Designing a nanobody against the protein O67189

The target is the protein with UniProt accession O67189. The site is a mostly helical surface that combines residues near the start of the chain with a lysine-rich stretch further along.

Target sequence: METTIFQFQKTFFTKPPKERVFVLHGEEQYLIRTFLSKLKEKYGENYTVLWGDEISEEEFYTALSETSIFGGSKEKAVVIYNFGDFLKKLGRKKKEKERLIKVLRNVKSNYVFIVYDAKLQKQELSSEPLKSVASFGGIVVANRLSKERIKQLVLKKFKEKGINVENDALEYLLQLTGYNLMELKLEVEKLIDYASEKKILTLDEVKRVAFSVSENVNVFEFVDLLLLKDYEKALKVLDSLISFGIHPLQIMKILSSYALKLYTLKRLEEKGEDLNKAMESVGIKNNFLKMKFKSYLKANSKEDLKNLILSLQRIDAFSKLYFQDTVQLLRDFLTSRLEREVVKNTSHGG

Starting nanobody (VHH): QLQLVETGGGLVKPGGSLRLSCVVSGFTFSDYYMAWVRQAPGKELEWVSDISSSGDYTYYEDSVKGRFTISTDNAKNTLYLQMSSLKPEDTAVYYCARDDFWEGSPFDYWGQGTQVTVSS

All structures and outcomes here are computed predictions, and none comes from an experiment. Residues are numbered sequentially along each chain, not by an antibody scheme. Substitutions are always in the binder, and each mutant is compared with the reference, the best design so far.

1. What does Y33E+S105E do, when Y33 in CDR1 rests against target K156 and E160, and S105 in CDR3 grazes target Q9 and T34? The pair is predicted to be very harmful and is dropped. The mutant cannot be placed reliably on the target, so neither substitution can be singled out.

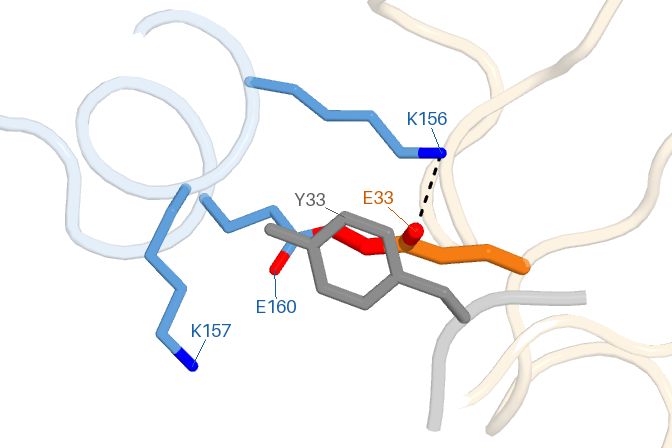
Y33E is shown near target K156, K157 and E160, with the old side chain gray, the new one orange and target residues blue. Only one of the repeated predictions is pictured each time, with dashes for its possible hydrogen bonds; only those that persist from model to model count as bonds in the text.

2. How does D50W+F101W fare, given that D50 in CDR2 forms salt bridges with target R149 and K156, and F101 in CDR3 lies against target Y30, L153 and L181? The modelled interaction gets much weaker, and the reference stands. No convincing binding arrangement emerges. Lost charge pairing or crowding by either tryptophan could be responsible.

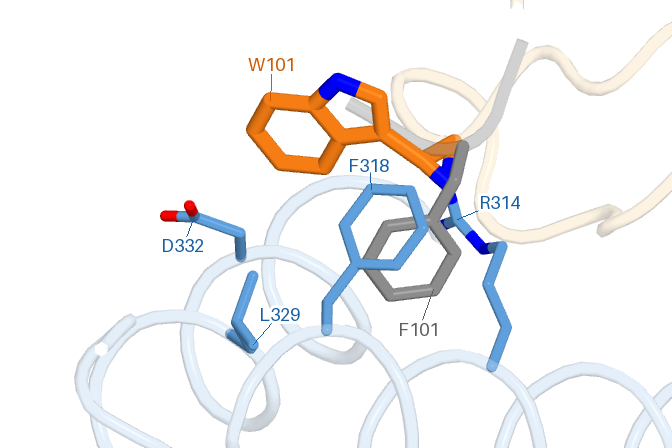
F101W is shown with the old binder laid onto the new pose, near target R314, F318, L329 and D332.

3. What follows from D50Q+S52Q+D108Y, where D50 pairs with target R149 and K156, S52 in CDR2 brushes K156, and the backbone of D108 in CDR3 hydrogen-bonds to target K38? This mutant is predicted to be very harmful and is set aside. Its placement is uncertain. Like the previous mutant it removes D50, which suggests, without proving, that this negative charge matters.

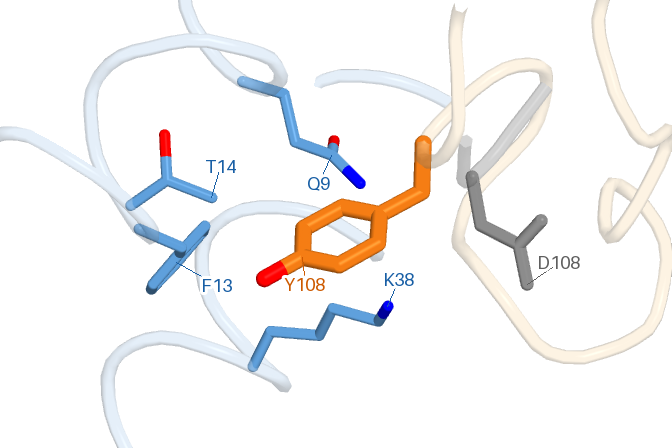
D108Y is shown with the old binder laid onto the new pose, near target Q9, F13, T14 and K38.

4. What happens with Y33Q+S53R+S105T, when Y33 leans on target K156 and E160, S53 in CDR2 hydrogen-bonds to E160, and S105 skims target Q9 and T34? The modelled interaction gets much stronger, and this mutant becomes the reference. Q33 hydrogen-bonds to target K156, R53 forms a salt bridge with E160, and T105 settles against T34 and K38. Better polar pairing and threonine's extra methyl group may both contribute, but their shares cannot be separated.

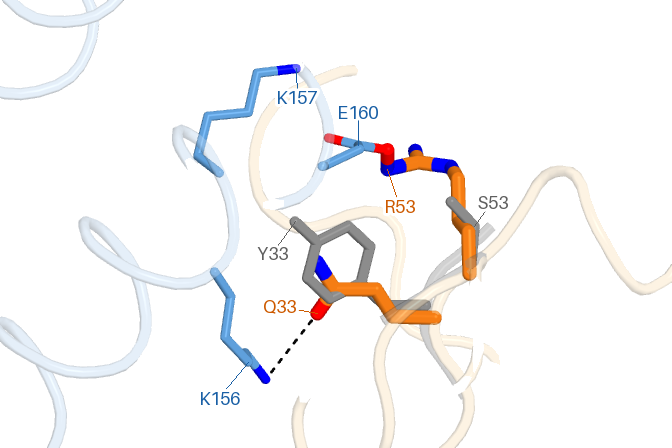
Y33Q and S53R are shown with target K156, K157 and E160.

5. What about Y57T+W102E, where Y57 in CDR2 touches target K159, and W102 in CDR3 sits among target L153, V154, K157 and K185? The change is predicted to be very harmful and is not kept. No dependable complex is found. Glutamate is probably a poor match for the nonpolar surface around the tryptophan, though losing Y57 may also cost something.

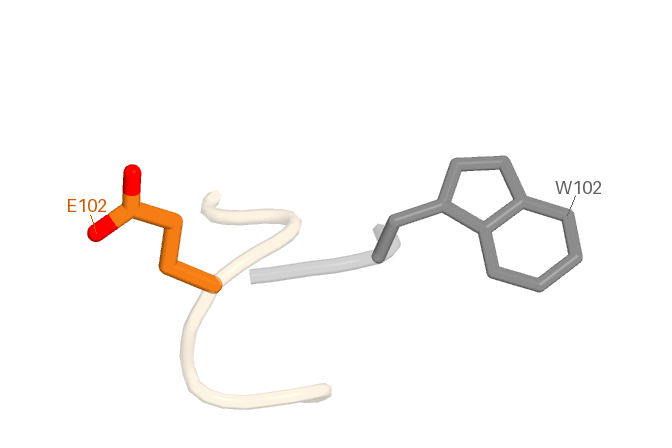
W102E is shown with the old binder laid onto the new pose and no target residue close enough to draw.

6. What comes of Q33E+D56E, given that Q33 hydrogen-bonds to target K156 and D56 in CDR2 has no lasting contact? The pair is predicted to be helpful, and both substitutions enter the reference. E33 lies against target K156 and forms a salt bridge with it, while E56 stays free. That bridge plausibly outweighs repulsion from nearby target E160. Glutamate is therefore acceptable at position 33 here, so the first mutant may have suffered from S105E or from lacking R53.

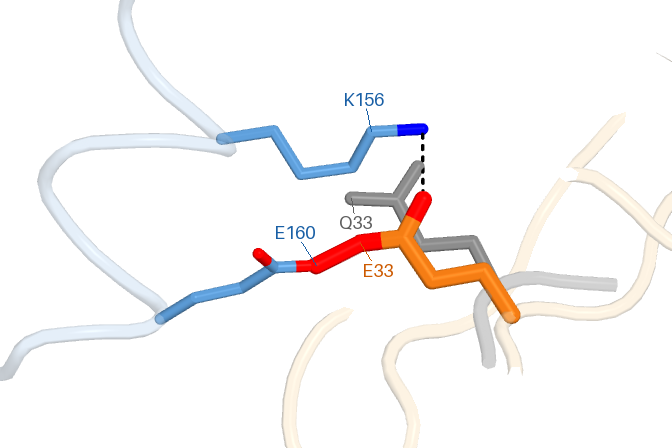
Q33E is shown with target K156 and E160.

7. What does T105Q do alone, replacing a threonine that rests on target K38? The modelled interaction gets weaker, so T105 stays. Q105 only grazes target T34 and E41, and some contacts shift elsewhere. A short, branched side chain seems to fit beside this helix better than a long, flexible one.

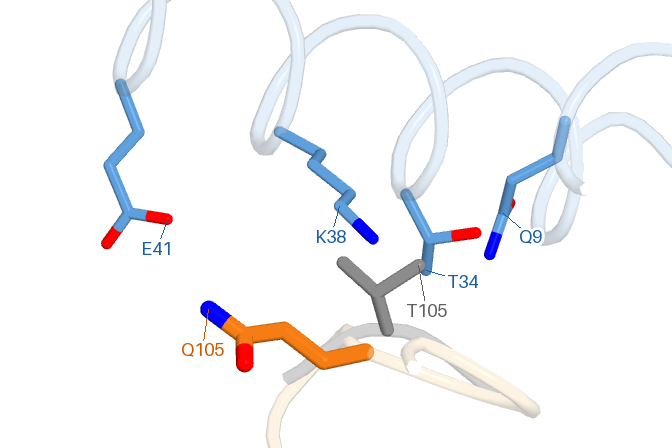
T105Q is shown with target Q9, T34, K38 and E41.

8. How does D31S+E61A+T105R compare, when T105 touches target K38, but neither D31 in CDR1 nor framework E61 has a regular partner? It is predicted to be harmful, and the reference is retained. None of the new residues holds a contact with the target. T105R is the likeliest cause, since it gives up the packing and puts a long, positive side chain near a lysine.

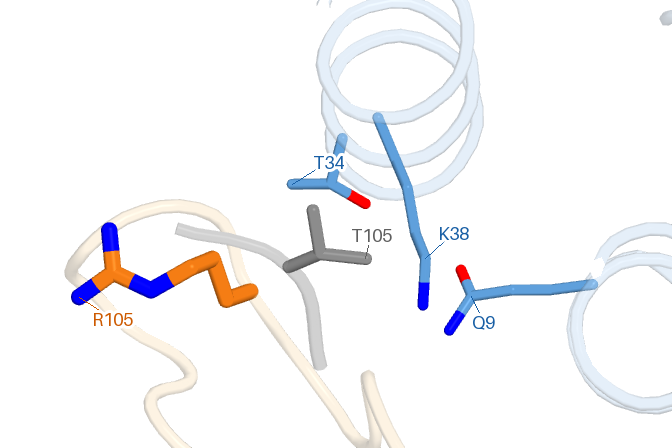
T105R is shown with target Q9, T34 and K38.

9. What is the effect of E56D+E61A, at positions that make no consistent contact with the target? The pair is predicted to be harmless but brings no gain, and is not adopted. D56 and A61 also stay clear of the target, which probably explains why so little changes.

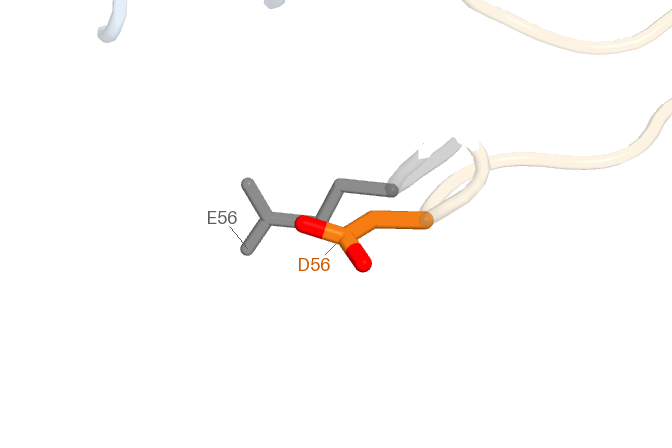
E56D is shown with no target residue close enough to draw.

10. Where does D31S+S52T+E61A lead, given that none of these residues steadily touches the target in the reference? The modelled interaction stays about the same, and the reference is kept. T52 now lies against target K156 and E160, while S31 and A61 remain free. Added contact evidently need not improve a prediction. The result also supports T105R as the harmful part of mutant 8.

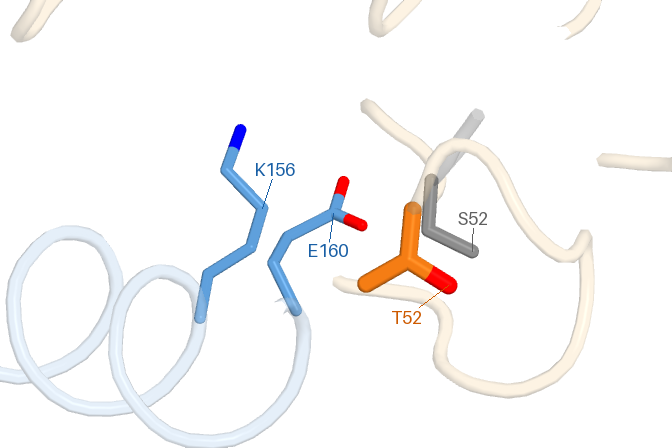
S52T is shown with target K156 and E160.

11. And what of D31S+S52T, which changes the same uninvolved D31 and S52 but leaves E61 in place? This mutant is predicted to be harmless, with no advantage to carry forward. T52 again meets target K156 and E160. Comparison with the previous mutant suggests that E61A matters little.

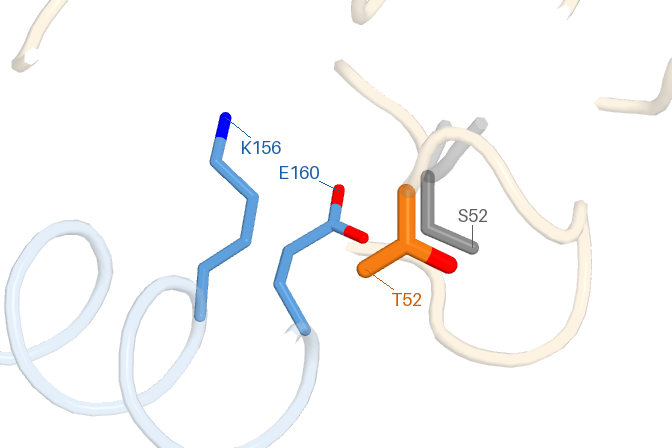
S52T is shown beside target K156 and E160.

12. What does S52T+D100T bring, when neither S52 nor D100 in CDR3 has a persistent contact? The modelled interaction gets stronger, making this the new reference. T52 rests on target K156 and E160, and framework L45 gains contact with target K10, but T100 finds no partner. Because S52T brings no gain alongside D31S, D100T may be what helps, alone or together with T52. The contacts do not show how.

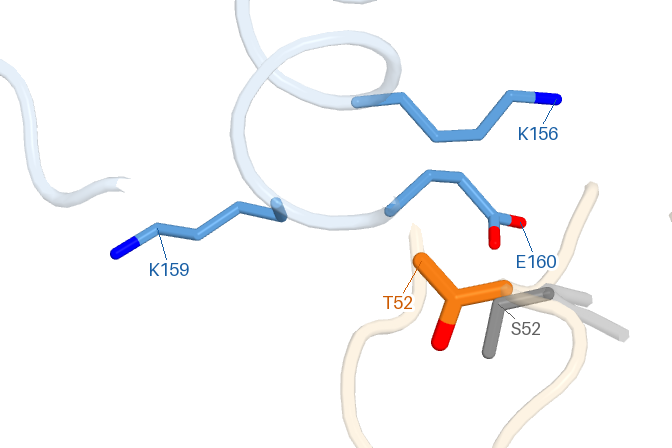
S52T is shown with target K156, K159 and E160.

13. How does T52H turn out, replacing the threonine that lies against target K156 and E160? It is predicted to be very harmful, and T52 remains. H52 only brushes E160, and binder D50 loses its packing against K156. The ring is probably too bulky for a space that accepts serine or threonine.

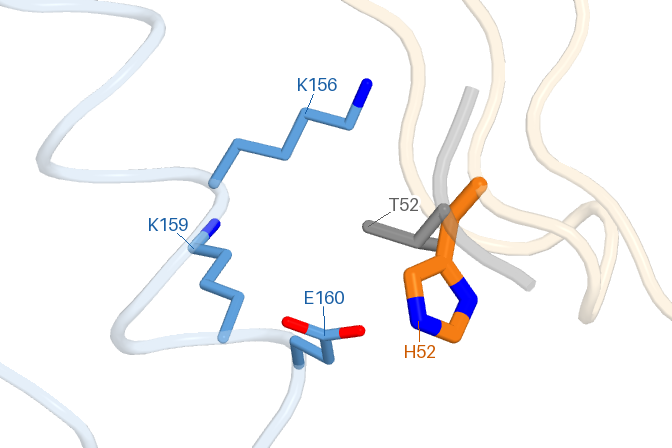
T52H is shown with target K156, K159 and E160.

14. What results from W102S, when W102 nestles among target Y30, L153, V154, K157, L181 and K185 and hydrogen-bonds to the L153 backbone? The modelled interaction gets much weaker, and the substitution is discarded. The binder no longer has a reliable position on the target. This single change isolates the importance of W102, most likely because serine cannot fill the space its ring occupies.

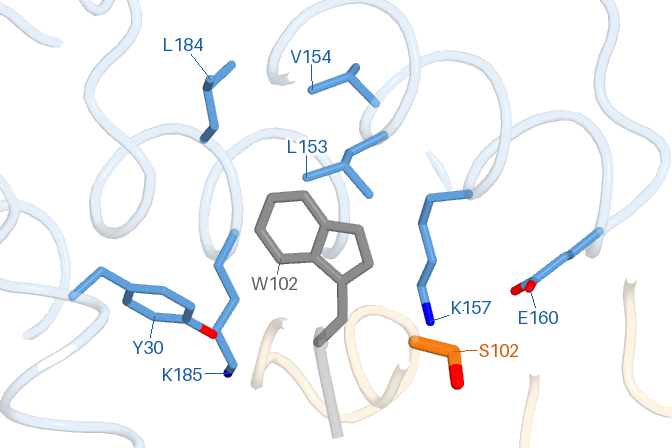
W102S is shown with target Y30, L153, V154, K157, E160, L184 and K185.

The best design overall is mutant 12, which differs from the start by Y33E+S52T+S53R+D56E+D100T+S105T. Its modelled interaction is much stronger than that of the starting nanobody, and its interface is predicted with confidence.

Final sequence: QLQLVETGGGLVKPGGSLRLSCVVSGFTFSDYEMAWVRQAPGKELEWVSDITRSGEYTYYEDSVKGRFTISTDNAKNTLYLQMSSLKPEDTAVYYCARDTFWEGTPFDYWGQGTQVTVSS

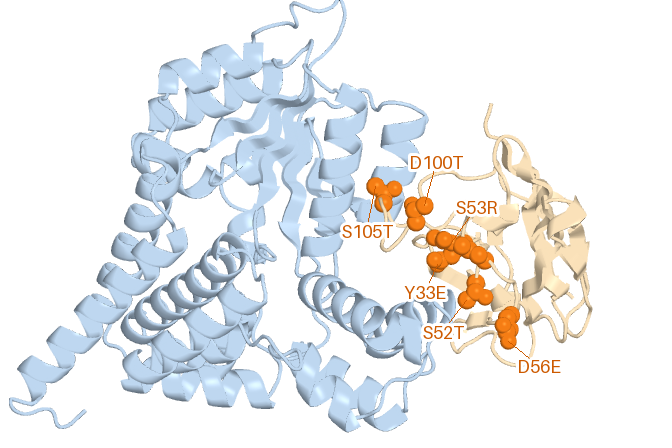
The whole final complex is shown with the target pale blue, the binder pale orange and the side chains that differ from the start as orange spheres.

Against this target, the predictions favor an aromatic CDR3 anchor beside a set of matched charges. Binder W102 has the clearest support, and it shares the nonpolar patch around target Y30, L153 and L181 with binder F101. Acidic side chains at binder positions 33, 50 and 99 surround target K156, and D50 also reaches target R149. Binder R53 pairs with target E160, and binder E103 with target K157. Binder L45, Y95, F107 and W110 cover the area around target F6 and K10, though these positions are untested.

The predictions also favor compact side chains at binder positions 52 and 105, with threonine suiting both, and T100 in company with T52. Positions 31, 56 and 61 appear tolerant of the changes tried. The clearest things to avoid are shrinking W102, putting a bulky ring at 52 and placing a long side chain at 105. Replacing D50 also looks unfavorable, although that evidence comes only from combined substitutions.